The difficulty with this site is that it asks for two kinds of chemistry at once. The target is a halobacterial output domain-containing protein from Natrialba. Its exposed patch has greasy and aromatic side chains sitting right beside a good number of acidic ones, with a lone arginine in a loop at one edge. A binder has to cover the greasy part without burying unpaired charge, and it has to bring positive groups to the acids without crowding that arginine. The binder here is a 79-residue helical minibinder. Both the structures and the verdicts on each change come from computation, not from measurement, so whether any of these designs really binds is unknown.

The target sequence: MDSELGQQKNARTASSTTVHREFELSRSASLAAIETVATAADCDPTELVPLYEVIDPDALDALFGSQSDLADPETRISFGYEGFSVIMARHGQKLTVKASQQAE

The starting binder: SNFKKVSEYVKEIYNEQKPFIEEYPDLSVEEQVKIKLKYAEEYLNEEGVSEKMKKIVLEEVEIFIKQEIKFYRKRKAAQ

Folding the sequences together gives this model.
């Protein structure tokens, strides 16, 4: 049972901004991360710090975007980006990206 | 044929341009990006990629280049 929108209207003090996106593996994993965080931050993707300052985009794309041979459903990484906790995971032929704003 | 993936083209273009990210410091971000995308397009034309591949690659690399120029200028302004 997935209660996707169990709470809202009440995240004034503790930030609860969380965005979940699903992408085809044919999409750039680096752009998927950038677009997801930009959505969560409600800003233009080009205003985010360069992703290369935080993680190697080539490594992301090698893990998620340029191969289709591994049926490992447990490929998963996490990193911080622009004050968000970003979790990227491969599930079959899909890439899921979750960006959760950390409480200040 | 033997064409590279979108991500490989994006990486090559980005890495080639990063050492010269602020070649035109007096131009607006938008003007400098247009010049850099022109160079990227010329490279892709020489590689013979399809129009669809070229559009996707340019669209993606534009974001990385804009991030780099804006970040470079923010750091320079803070010094």
């Amino acid at each position: 049972m997935d209660s996707e929108l169990g709470q809202q209207k009440n995240a004034r003090t503790a930030s609860s901004t969380t965005v979940h996106r699903e992408f085809e593996l044919s999409r750039s994993a680096s752009l998927a991360a950038i677009e997801t965080v930009a959505t969560a931050a409600d800003c233009d993707p080009t205003e985010l710090v360069p992703l290369y300052e935080v993680i190697d985009p080539d490594a992301l794309d090698a893990l998620f975007g340029s191969q289709s041979d591994l049926a490992d459903p447990e490929t998963r990484i996490s990193f911080g980006y622009e004050g968000f906790s970003v979790i990227m995971a491969r599930h079959g032929q899909k890439l899921t990206v979750k960006a959760s704003q950390q409480a200040e | 044929s033997n064409f590279k993936k979108v991500s490989e083209y994006v990486k090559e273009i980005y890495n080639e341009q990063k050492p010269f990210i602020e070649e035109y410091p007096d131009l607006s971000v938008e003007e400098q990006v247009k010049i850099k995308l022109k160079y990227a397009e010329e490279y892709l034309n020489e590689e013979g990629v399809s129009e669809k591949m070229k559009k996707i690659v340019l669209e993606e690399v534009e974001i990385f280049i804009k991030q780099e120029i804006k970040f470079y200028r923010k750091r320079k302004a803070a010094q």

In the starting model, the binder's helix 3 does most of the work. Binder F64 sits against target L31, I34 and Y52, while binder F71 covers target V49, P50 and E53. Between and around them, binder Q67 hydrogen-bonds to the target backbone at P45 and L51, and binder K70 pairs with target E47. Binder helix 1 adds K11, which pairs with target D58, and Y14, which rests on target Y52.

The first candidate is F71L, on helix 3 of the binder. It ranks far lower than the starting design. F71 lies over target V49, P50 and E53, and the model cannot place L71 there with any confidence. Leucine is still greasy but has no aromatic ring, so the likely inference is that this spot needs the broad, flat face of a ring. The starting design stays the working design.

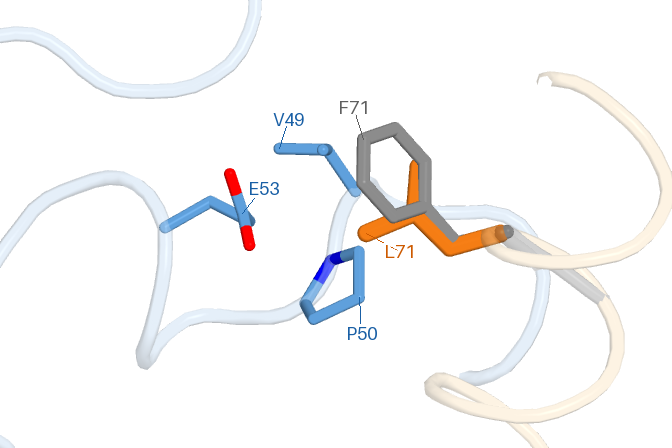
F71L with the variant laid onto the earlier design's pose, showing the old side chain in gray, the new one in orange and target residues V49, P50 and E53 in blue. These views use one predicted model apiece and draw its polar contacts as dashes; some don't hold up in repeat predictions, and the text doesn't count them.

Next is Y14M, on binder helix 1, and the predicted effect is positive. Y14 rests on target Y52, whereas M14 only grazes it, so the mutated position itself loses contact. The gains are nearby: binder S7 now touches target P57 and hydrogen-bonds to target D61. Against that, binder K11 loses packing on target D58 and binder F71 loses its contact with target E53. The contacts are mixed and don't fully explain the gain, though they do suggest that the tyrosine ring isn't essential here. Y14M joins the working design.

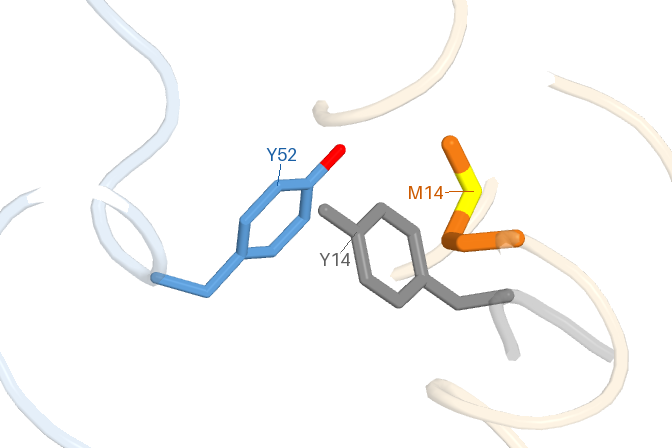
Y14M, drawn with target residue Y52.

K5T changes a loop residue near the start of the binder, and it is predicted to weaken binding. K5 lies loosely near target D61 and Q67; T5 has only a slight contact with target S66. The whole pose shifts as well. Binder E60 picks up a salt bridge with target R27, while binder S7 trades its contacts with target P57 and D58 for one with target S28. With gains and losses on both sides, the contacts don't settle why the result is worse. The working design keeps K5.

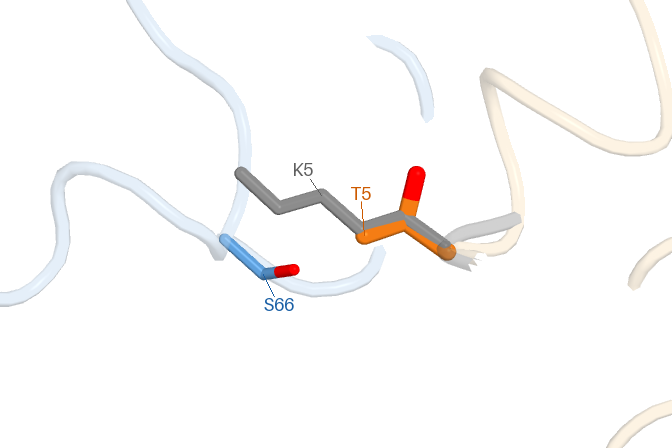
K5T with the old binder laid onto the new pose, drawn with target residue S66.

With I56R, on binder helix 3, predicted affinity is far lower. I56 makes only light contact with target S26 and S28, and R56 has no reliable placement at all. Those two serines flank target R27, so one plausible reading is that a second positive charge is unwelcome there. The mutation is dropped.

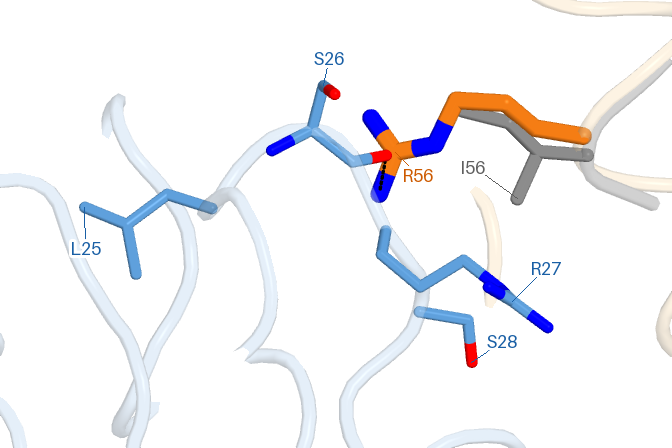
I56R, drawn with target residues L25, S26, R27 and S28.

E68D keeps the negative charge on binder helix 3 but shortens the side chain, and this candidate ranks higher. E68 touches target P50 and hydrogen-bonds to target Y52, but it also sits close to target E53, which carries the same charge. D68 keeps the hydrogen bond to Y52 and rests against that ring, with no clash of charge listed. Relief from that repulsion is a reasonable inference, but the pose also shifts: binder E60 gains a salt bridge with target R27, and binder K11 regains its contact with target D58. The working design now carries Y14M and E68D.

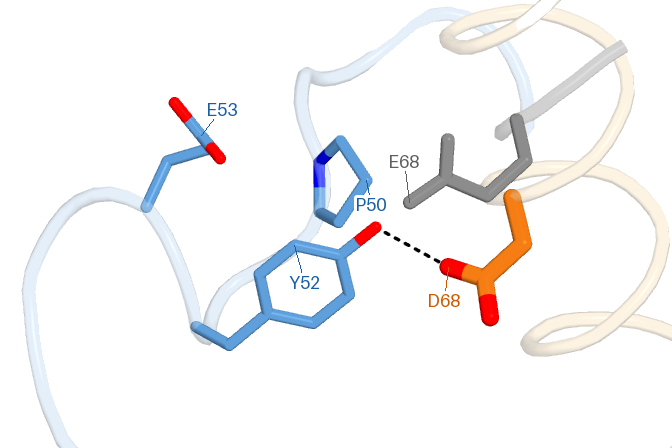
E68D, drawn with target residues P50, Y52 and E53.

K5T comes up again, this time on the new working design, and again it ranks lower. Here K5 lies against target G65, and T5 has no lasting contact with the target. The simplest inference is that the shorter side chain gives up what little the lysine was touching. K5 stays.

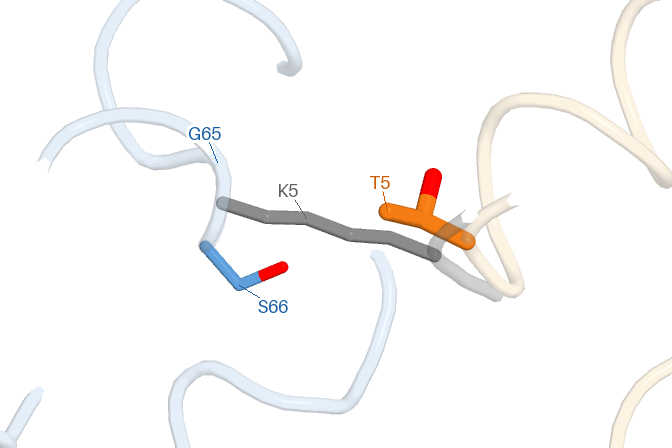
K5T on the updated design, drawn with target residues G65 and S66.

The next candidate combines V33S, I56T and F71Y, and the predicted effect of the set is negative. Neither V33, on binder helix 2, nor I56 has a steady target contact in this design, and their replacements have none either. Y71 holds on to everything F71 touches (target V49, P50 and E53) and adds a hydrogen bond to E53. Binder S7 loses its contact with target S28. On contacts alone F71Y looks harmless, so the cost may lie with the other two mutations, both of which swap a greasy side chain for a polar one, but nothing here separates the three. None is kept.

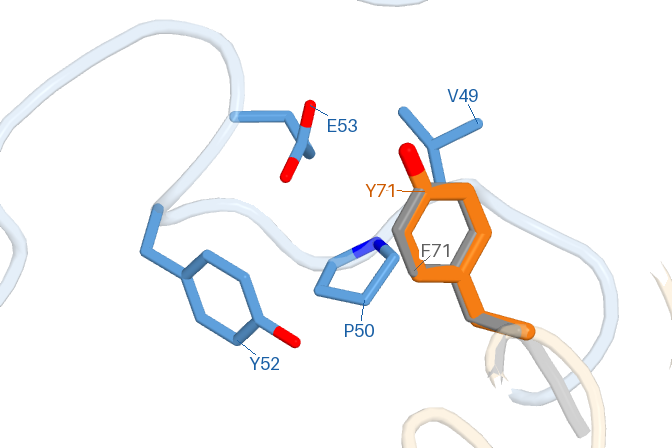
F71Y from the three-mutation set, drawn with target residues V49, P50, Y52 and E53.

E60N is tested on binder helix 3, and predicted affinity falls a long way. E60 is busy: it forms a salt bridge with target R27, hydrogen-bonds to target S28 through both its side chain and its backbone, and rests on target L31. N60 can't be placed confidently. Asparagine is polar but uncharged, so the loss of the ionic partner for R27 is the likely reason. The working design keeps E60.

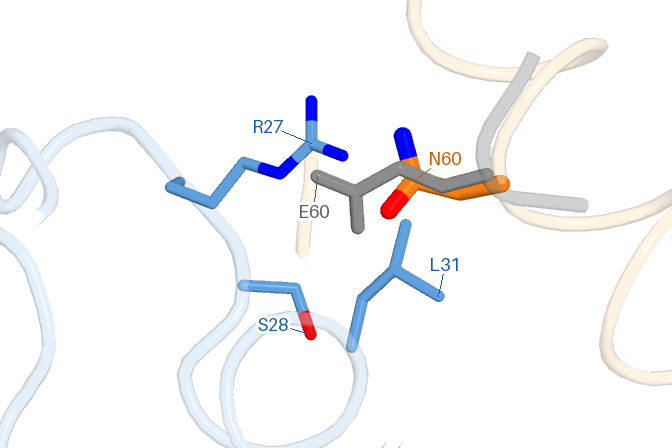
E60N, drawn with target residues R27, S28 and L31.

R75W, near the end of binder helix 3, is predicted to weaken binding severely. R75 only brushes target E53, yet W75 leaves the model without a dependable pose. A bulky, neutral ring in place of a positive charge beside an acid is a poor exchange, which probably contributes, although so light a contact hardly accounts for so large a drop. R75 remains.

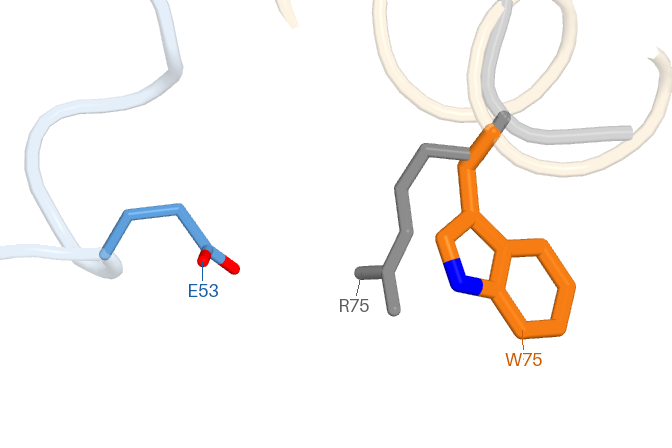
R75W, drawn with target residue E53.

E60L puts a greasy side chain where the binder's glutamate was, and it also ranks far lower. Target L31 is close by and might seem to welcome a leucine, but L60 has no trustworthy placement. As with asparagine, the negative charge facing target R27 is gone, and that remains the most economical inference. The working design is unchanged.

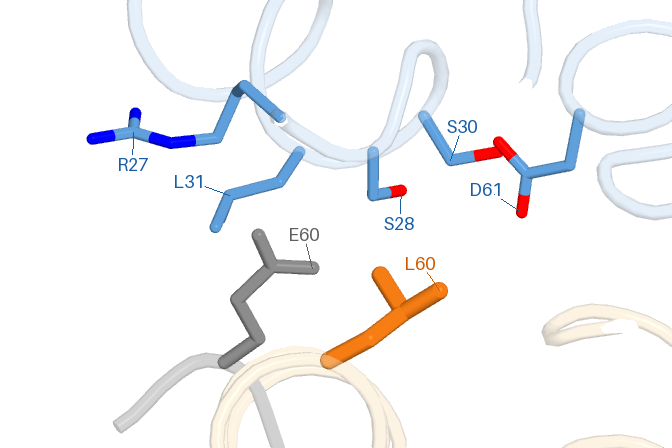
E60L, drawn with target residues R27, S28, S30, L31 and D61.

F71M tries a flexible, greasy chain in place of the binder's phenylalanine, and the predicted effect is strongly negative. M71 still covers target V49 and P50 but loses target E53. Binder R75 gains a salt bridge with E53, while binder Q67 loses its hydrogen bond to the backbone of target L48, and binder E60 loses one to the backbone of target S28. Like leucine, methionine has no ring, so the inference that this spot wants an aromatic still holds. F71 stays.

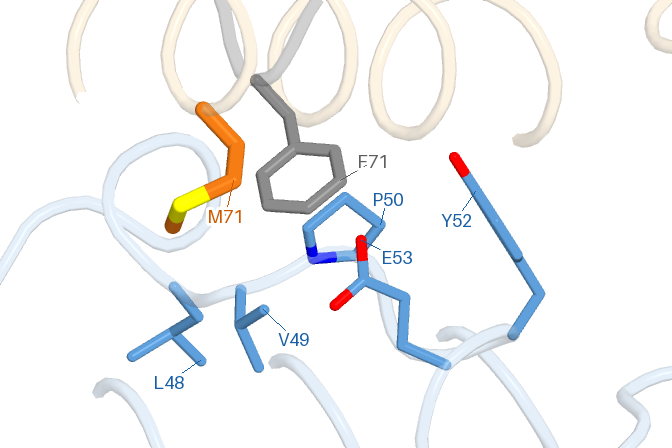
F71M, drawn with target residues L48, V49, P50, Y52 and E53.

V10S, K66E and K70V arrive together, and the candidate carrying them ranks far lower. V10, on helix 1, has a slight contact with target S28 that S10 loses. K66, on helix 3, rests on target T46, and E66 does too. The clearest loss is at K70, whose salt bridge with target E47 and hydrogen bond to target T46 both vanish, leaving V70 with a faint touch on T46. Away from the mutated positions, binder E60 also loses its salt bridge with target R27. Losing positive charge beside E47 is a likely contributor, but the three can't be told apart. All are discarded.

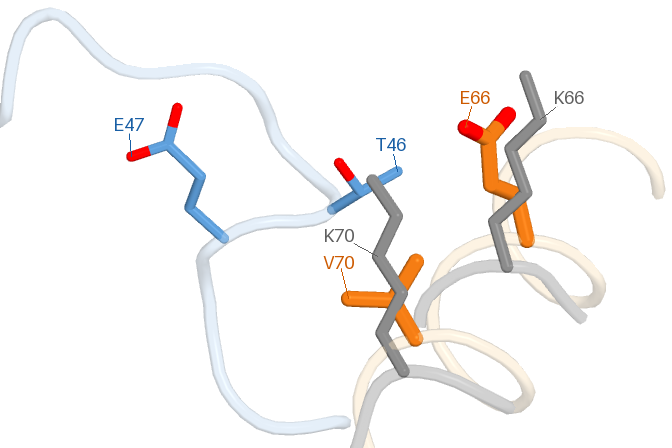
K70V and K66E from the three-mutation set, drawn with target residues T46 and E47.

K11L, on binder helix 1, is also predicted to weaken binding by a wide margin. K11 lies against target D58; L11 only skims D58 and P57. Binder S7 gains a hydrogen bond to target D61, which evidently doesn't compensate. The natural inference is that a neutral, greasy chain is a bad match for an acid that had a lysine beside it. K11 is retained.

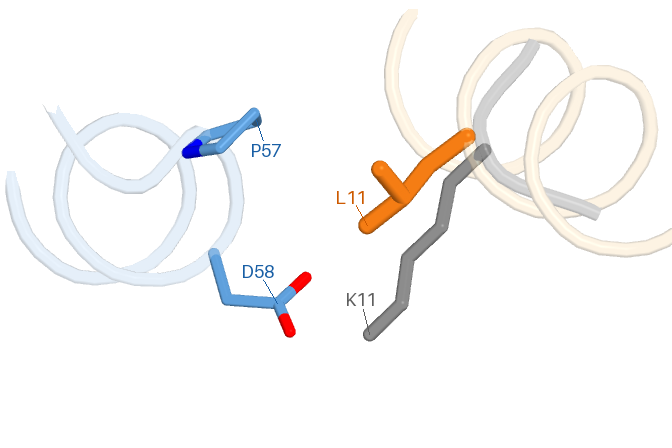
K11L, drawn with target residues P57 and D58.

Now K5T, F64L and F71Y are made together, and this candidate ranks higher than the working design. T5 again has no steady contact. L64 is smaller than F64 and keeps target L31 while giving up S30 and I34. Y71 retains target V49, P50 and E53 and adds a hydrogen bond to E53. That new bond is the only gain listed, so it may help, but F71Y sat in a losing set earlier and K5T lost twice alone. The benefit therefore belongs to the combination, and F64L was never tested separately. All three mutations enter the working design.

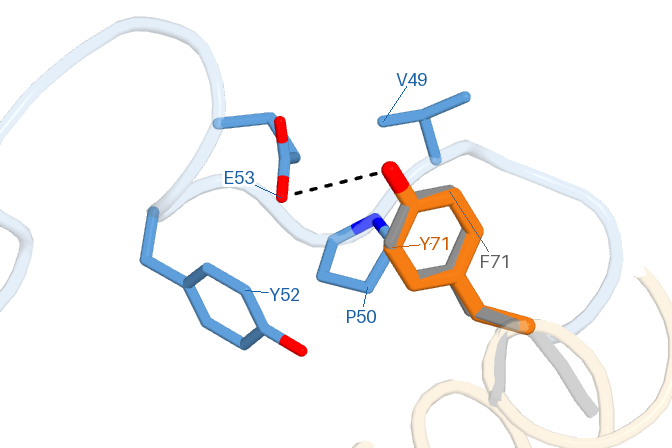
F71Y from the set with K5T and F64L, drawn with target residues V49, P50, Y52 and E53.

P25E, K36H and R75K form the next set, and predicted affinity is about the same. P25 is in a loop, K36 on helix 2 and R75 on helix 3, and none of them has a steady target contact before or after the change. With nothing gained or lost at the interface, a flat result is what one would expect; R75K also preserves the positive charge. The working design is left as it was.

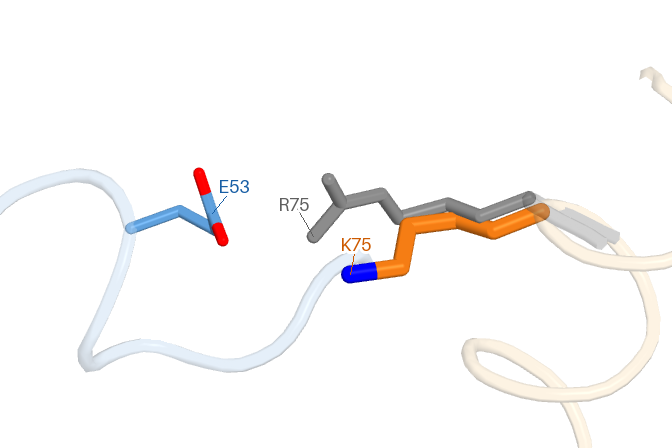
R75K from the three-mutation set, drawn with target residue E53.

E60R, Q67T and D68Y all fall on binder helix 3, and together they rank far lower. E60 pairs with target R27, Q67 hydrogen-bonds to the target backbone at P45 and L48, and D68 hydrogen-bonds to target Y52. None of the three replacements can be placed with confidence. Arginine at 60 would set positive against positive at R27, which probably hurts, but the set doesn't show how much each mutation costs. None is carried forward.

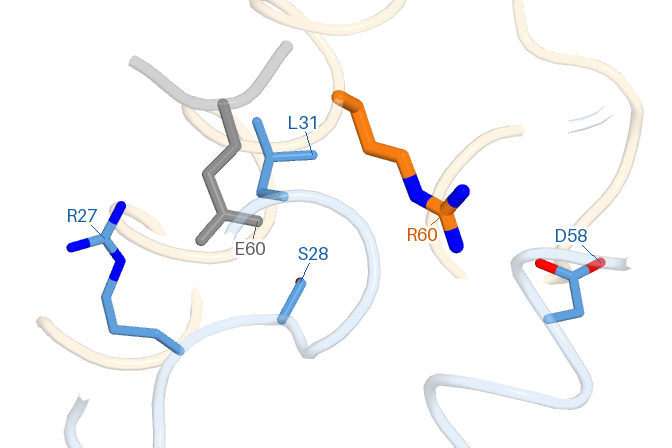
E60R with the variant laid onto the earlier design's pose, drawn with target residues R27, S28, L31 and D58.

The best design overall is therefore the start plus Y14M, E68D, K5T, F64L and F71Y, and it is predicted to bind far better than the start.

The final binder: SNFKTVSEYVKEIMNEQKPFIEEYPDLSVEEQVKIKLKYAEEYLNEEGVSEKMKKIVLEEVEILIKQDIKYYRKRKAAQ

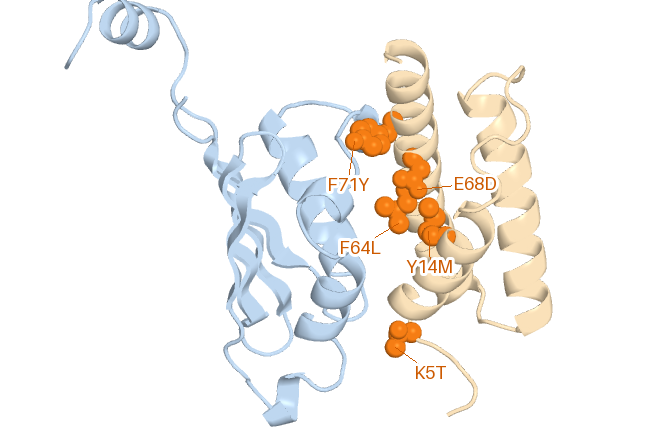
The whole final complex, with the target in pale blue, the binder in pale orange and the side chains that differ from the start as orange spheres.

So what does this target want? The predictions favor a binder whose third helix carries most of the interface. Position 60 needs a negative charge for target R27: asparagine and leucine both fail there, as does a set containing arginine. Position 71 needs an aromatic ring over target V49 and P50. Leucine and methionine fare badly, while tyrosine keeps the contacts and can reach E53, though its own effect was never isolated.

Positive charge belongs opposite the acids. K11 beside target D58 is well supported, since leucine there is costly. K70 beside target E47 looks just as sensible, but its loss was tested only within a set. At position 75, keep a positive side chain and avoid tryptophan; lysine appears to be tolerated. At position 68, a short acid that reaches target Y52 is favored over a longer one crowding E53. Q67, with its hydrogen bonds to the target backbone, is worth keeping on its contacts, though the evidence again comes from a set.

Some positions are more forgiving. Methionine is favored over tyrosine at 14, and leucine at 64 is acceptable at least alongside T5 and Y71. K5T depends on its company, so don't treat it as an improvement in itself. Above all, avoid adding positive charge near target R27, removing it near D58, or trading the ring at 71 for a merely greasy chain.